A binder for this site faces a mixed chemical problem: it has to cover aromatic and aliphatic side chains while accommodating the charged groups and exposed loop backbone around them, which otherwise pair with water. The target is a 2-hydroxychromene-2-carboxylate isomerase/DsbA-like thioredoxin domain from Pseudomonas, and the binder is a nanobody. All structures and binding outcomes here come from computation, and none has been measured.

Target sequence: MGNVIHLAYDFINPWCWIGELNLRQAMAAAHRPRPIVYVPSRCAFDLPASHIEQGEYARRRFGSLARSRLFEAQITRAGQALGLRFAFERIERLVDSDPAHSLMLERAARGGDCAALFARIFRAYFCEGRDIGDARVLAELGGDGKREQERLLDYLRGGEGLAALQRHKCDAADWSGGVLPAFRIGDTRVSGAQPGALLARVLRDATVADAQVAHALG

Starting nanobody: QWQLVESGGGLVQAGGSLRLSCTASGFSIDFFVTGWYRQTAGNEREWVAAIRTGGDTIYADSVKGRFTISRDNAKNTVYLQMNSLKPEDTAVYYCAAIDGYPWLGNEQENYWGQGTPVTVSS

Residues are numbered sequentially along each chain, not by an antibody scheme. Every mutation is made in the nanobody, on the current lead, which at first is the starting design.

What happens with Phe32Tyr + Glu109Thr, in CDR1 and CDR3?

Prediction: The pair is predicted to be harmless, scoring about level with the current lead, and is not kept. Phe32 rests against the target's Arg61, which tyrosine only grazes. Neither residue at position 109 makes a lasting contact.

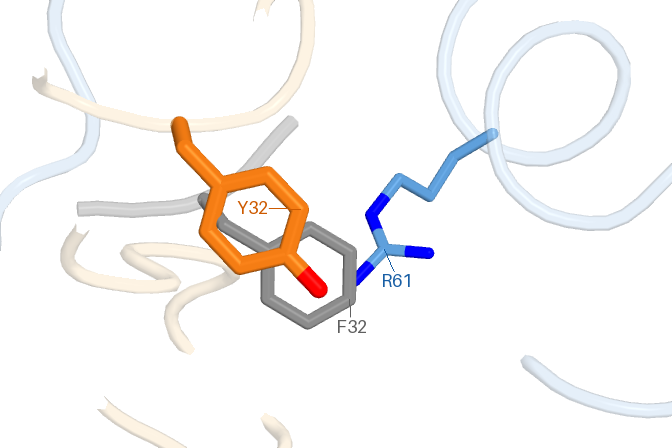
Phe32Tyr beside target Arg61, with the old side chain gray, the new one orange and the target's residues blue. These views use one predicted model apiece and draw its polar contacts as dashes; the text follows the consensus of the predictions, so the two can differ.

How does Arg52Phe + Tyr101Gly fare, adding a ring to CDR2 and removing one from CDR3?

Prediction: This mutant scores below the current lead. Arg52 lies against target Asp46, while Tyr101 hydrogen-bonds to target Gln54 and nestles among Tyr57, Phe62 and Phe71. The mutant cannot be placed reliably. Losing the tyrosine from that aromatic cluster is a plausible cause, though either mutation could contribute.

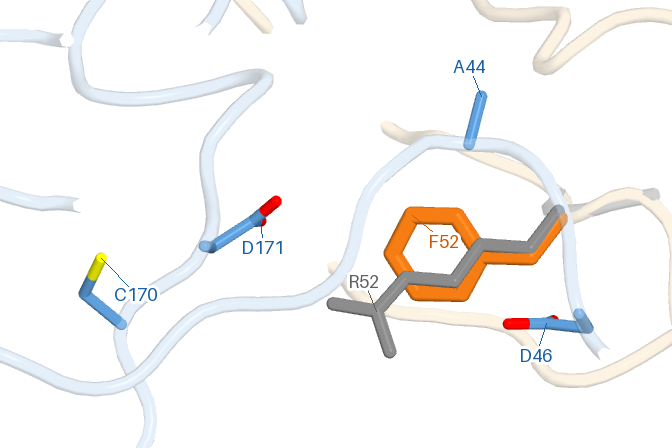
Arg52Phe overlaid on the earlier design's pose, near target Ala44, Asp46, Cys170 and Asp171.

What does Phe32Gln do alone in CDR1?

Prediction: It is inferior by the score. The phenyl ring against target Arg61 is gone, and the binding mode becomes uncertain. Since tyrosine is tolerated here, the position seems to prefer an aromatic ring to a flexible amide.

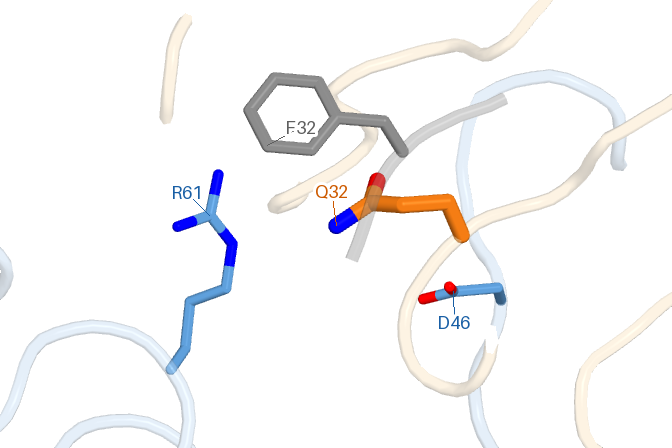
Phe32Gln with target Asp46 and Arg61.

And Pro102Leu + Gln108Asp, both in CDR3?

Prediction: Together they are predicted to be harmful. Pro102 fits against target Ile12 and Cys43, whereas Gln108 only brushes Gly178 and Val179. No dependable complex emerges for the mutant. Proline's restricted backbone may help shape the loop, but the new negative charge could also matter.

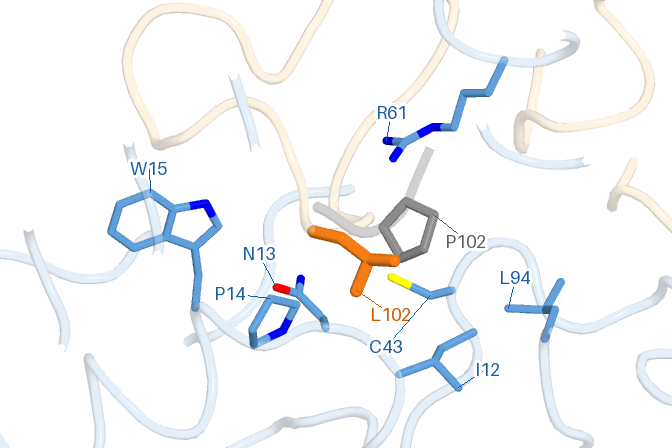
Pro102Leu among target residues including Ile12, Trp15, Cys43 and Leu94.

What follows from Ile98Val + Asn106Pro, in the same loop?

Prediction: The mutant scores above the current lead and replaces it. Val98 settles against target Gly178, which isoleucine only skims. Pro106 gives up asparagine's hydrogen bond to the backbone of target Ala193 and leans on Trp15 instead. Elsewhere, the binder's Arg52 gains a salt bridge to target Asp171, and Pro102 reaches target Phe45. Proline rings often sit well on aromatic faces, although the credit here belongs to the pair.

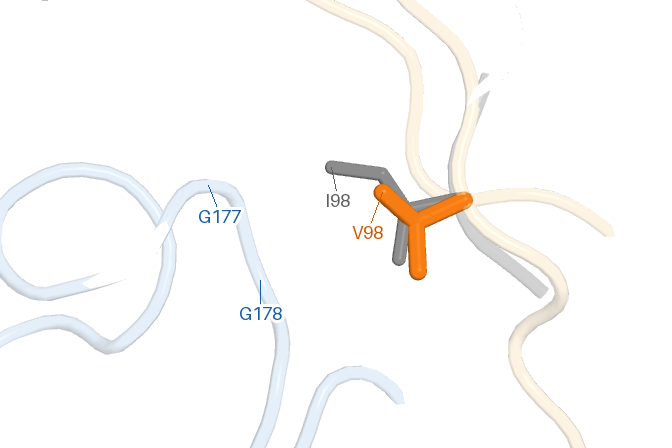
Ile98Val next to target Gly177 and Gly178.

How does CDR2 respond to Arg52Thr?

Prediction: The mutation is predicted to be harmful. Arg52 contacts target Arg42 and Asp46 and pairs with Asp171, while the threonine mutant has no clear placement. Reaching these acidic residues probably outweighs the repulsion from Arg42, and threonine is short and uncharged.

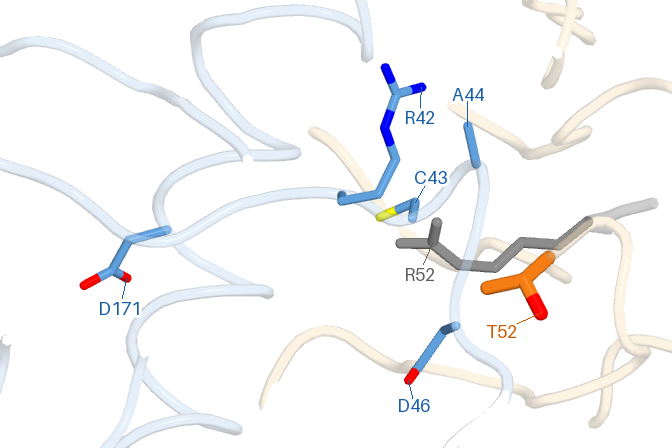
Arg52Thr with target Arg42, Cys43, Ala44, Asp46 and Asp171.

What about Leu104Thr in CDR3?

Prediction: Threonine is superior by the score and joins the current lead. It keeps leucine's contact with target Phe71, and its backbone now hydrogen-bonds to target Trp15. The smaller, beta-branched side chain may let the main chain adopt a position suited to that bond.

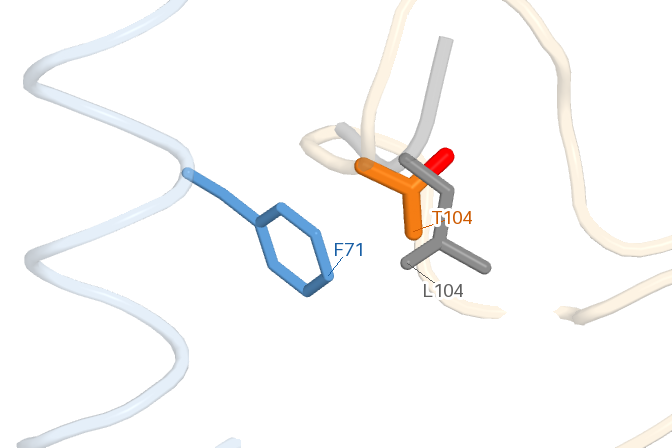
Leu104Thr beside target Phe71.

Where does Val33Leu + Glu109Leu, in CDR1 and CDR3, land?

Prediction: It scores above the current lead, and both mutations carry forward. Leu33 touches target Ala44, as valine does. Glu109 has only a glancing contact with target Arg61, and Leu109 has no stable partner. These contacts do not explain the gain.

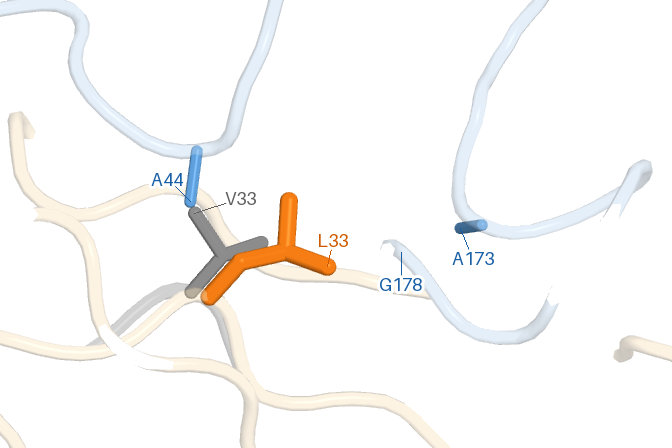
Val33Leu with target Ala44, Ala173 and Gly178.

What is the effect of Phe31Met + Pro106Val, again in CDR1 and CDR3?

Prediction: This mutant scores far below the current lead. Phe31 lies against target Tyr57, Arg60 and Arg61, and Pro106 against Trp15. With both rings replaced, the nanobody finds no convincing position, and either loss could be responsible.

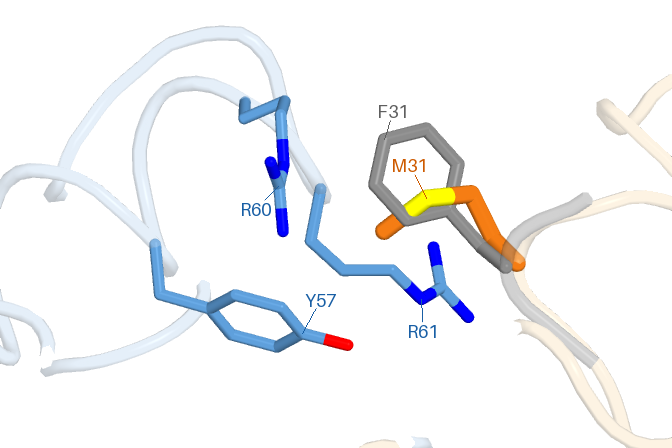
Phe31Met with target Tyr57, Arg60 and Arg61.

What comes of Phe31Trp + Ile58Asn, in CDR1 and CDR2?

Prediction: The mutant is far superior by the score and becomes the current lead. Trp31 meets the same target residues as phenylalanine, perhaps offering the arginines a broader aromatic face. Asn58 hydrogen-bonds to target Asp171, where isoleucine offers only a nonpolar contact. The binder's Val98, Tyr101 and Pro102 pick up contacts with target Ala44, Arg61 and Phe45, respectively. Its Thr53 loses hydrogen bonds to the backbone of target Ala44 and Asp46, while its Asp56 no longer sits near the like charge of Asp46. The two mutations' shares cannot be separated.

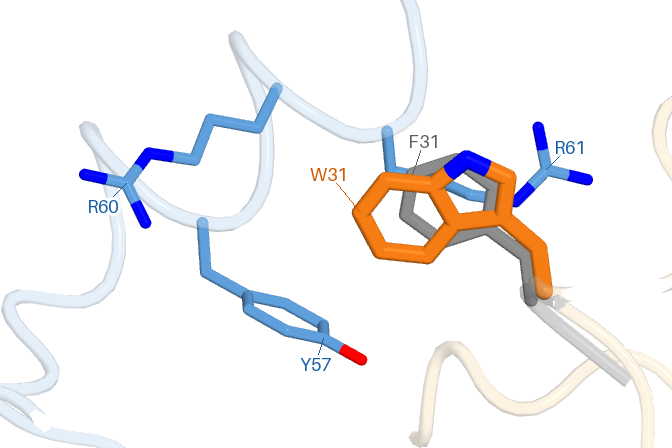
Phe31Trp with target Tyr57, Arg60 and Arg61.

How does Gly100Lys do in CDR3?

Prediction: It is predicted to be very harmful. Gly100 lightly touches target Ala44, Phe45 and Tyr57, and with lysine the modelled complex is unreliable. There may be no room for a long, charged side chain, or the loop may need glycine's backbone freedom.

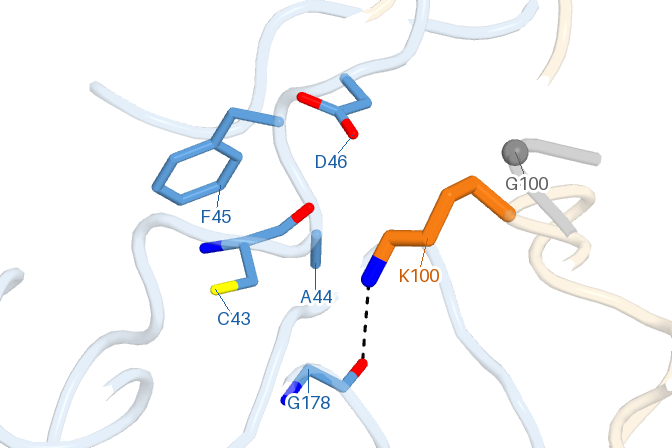
Gly100Lys near target Cys43, Ala44, Phe45, Asp46 and Gly178.

What if CDR1 and CDR3 receive Trp31Asp + Asp99Tyr?

Prediction: By the score, the result is far inferior. The mutations remove both the indole against target Tyr57, Arg60 and Arg61 and the salt bridge from Asp99 to Arg61, leaving no well-defined pose. An acid and an aromatic ring are still present, which suggests that their exact placement matters.

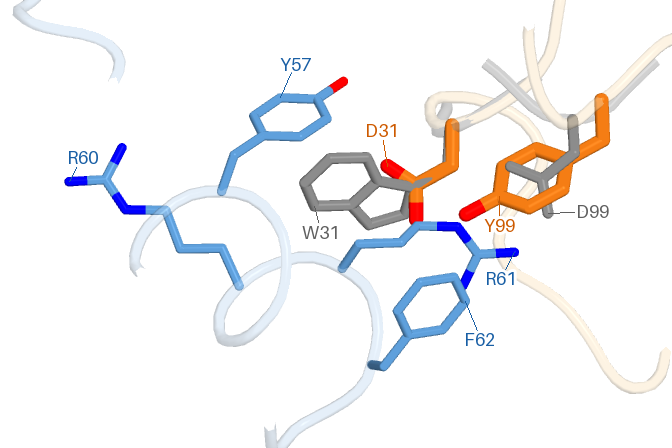
Trp31Asp + Asp99Tyr overlaid on the earlier design's pose, with target Tyr57, Arg60, Arg61 and Phe62.

How does Pro102Ser + Pro106Arg, within CDR3, compare?

Prediction: It scores far below the current lead. Pro102 contacts target Ile12, Phe45 and Leu94, and Pro106 contacts Trp15. Where the replacements would sit is unclear. Polar, more flexible residues plausibly cost both nonpolar contact and loop rigidity.

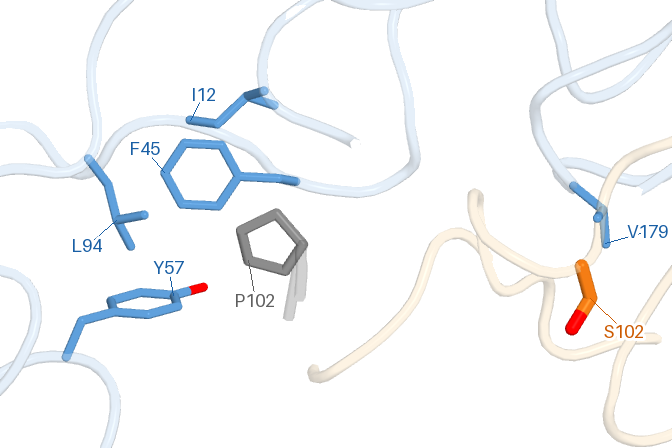
Pro102Ser overlaid on the earlier design's pose, with target Ile12, Phe45, Tyr57, Leu94 and Val179.

What does Gly54His + Gly105His bring to CDR2 and CDR3?

Prediction: The pair is predicted to be harmful. Gly54 and Gly105 use their backbones to hydrogen-bond to target Asp46 and Trp15, respectively. His54 bonds to the backbone of Asp46 and touches target Pro48, while His105 lies against target Trp15, Phe71 and Gln74 without the old hydrogen bond. The binder's Trp103 trades target Tyr125 for Ile75, Leu109 reaches target Val179, and Gln108 loses its bond to the backbone of target Leu180. The added contact apparently does not repay the disturbed hydrogen bonds.

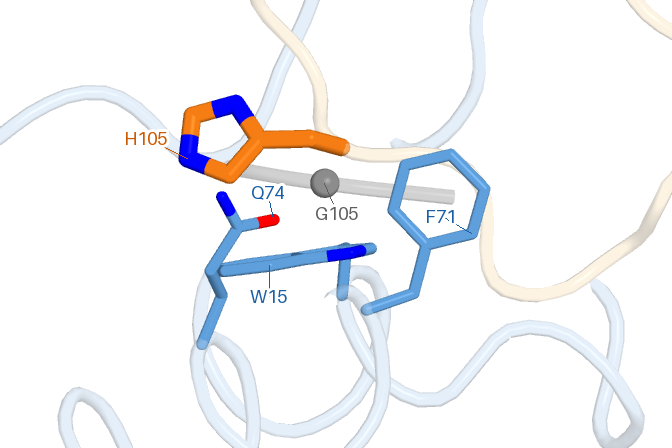
Gly105His with target Trp15, Phe71 and Gln74.

And what of Asp99Pro + Pro106Ala in CDR3?

Prediction: This mutant is far inferior by the score. Proline cannot form Asp99's salt bridge to target Arg61, and alanine offers target Trp15 less surface than Pro106 does. No trustworthy arrangement is found, and a change in loop shape may also contribute.

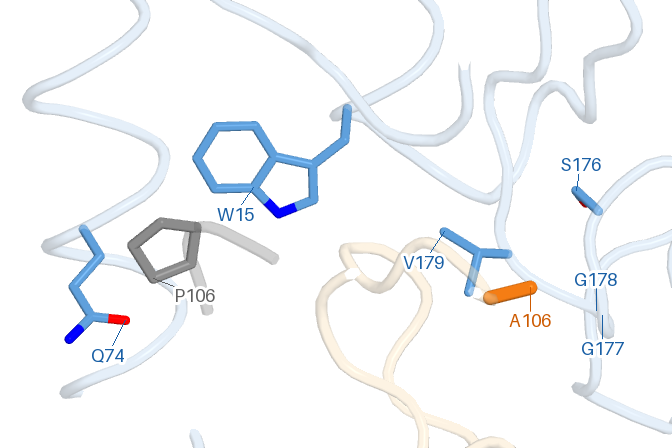
Pro106Ala overlaid on the earlier design's pose, near target Trp15, Gln74 and Ser176 through Val179.

The best design of the series carries Phe31Trp + Val33Leu + Ile58Asn + Ile98Val + Leu104Thr + Asn106Pro + Glu109Leu. It scores far above the start, and its interface is predicted with confidence.

Final nanobody: QWQLVESGGGLVQAGGSLRLSCTASGFSIDWFLTGWYRQTAGNEREWVAAIRTGGDTNYADSVKGRFTISRDNAKNTVYLQMNSLKPEDTAVYYCAAVDGYPWTGPEQLNYWGQGTPVTVSS

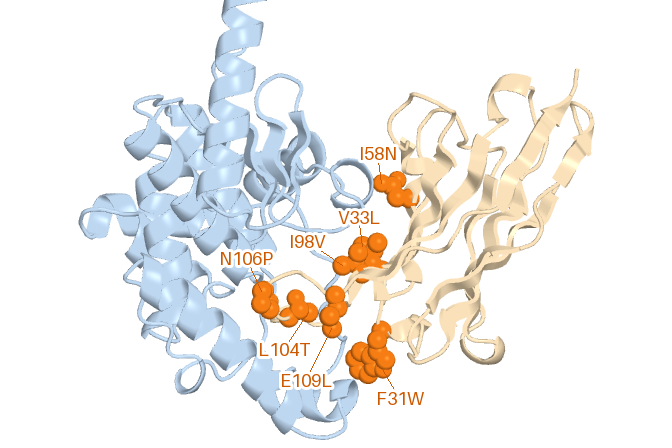
The final complex, with the target pale blue, the binder pale orange and the side chains that differ from the start as orange spheres.

Against this target, the predictions favor a binder whose CDR3 carries much of the interface. Its Tyr101 sits by target Tyr57 and Phe62, Pro102 on a nonpolar patch, and Trp103, never varied here, among target Pro14, Phe88, Ile91, Leu94 and Phe126. Target Trp15 is met by the backbones of Thr104 and Gly105 and by the ring of Pro106. Around target Arg61, the favored binder has a large aromatic residue at 31, an aromatic one at 32 and an acid at 99. Facing target Asp46 and Asp171, it has arginine at 52 and a hydrogen-bonding amide at 58, while aliphatic residues at 33 and 98 cover target Ala44.

Single mutations argue against lysine at binder position 100, threonine at 52 and glutamine at 32. Less directly, paired mutations argue against giving up the rings at 31 and 101, the acid at 99 or the prolines at 102 and 106, and against adding bulk to the glycines at 54 and 105.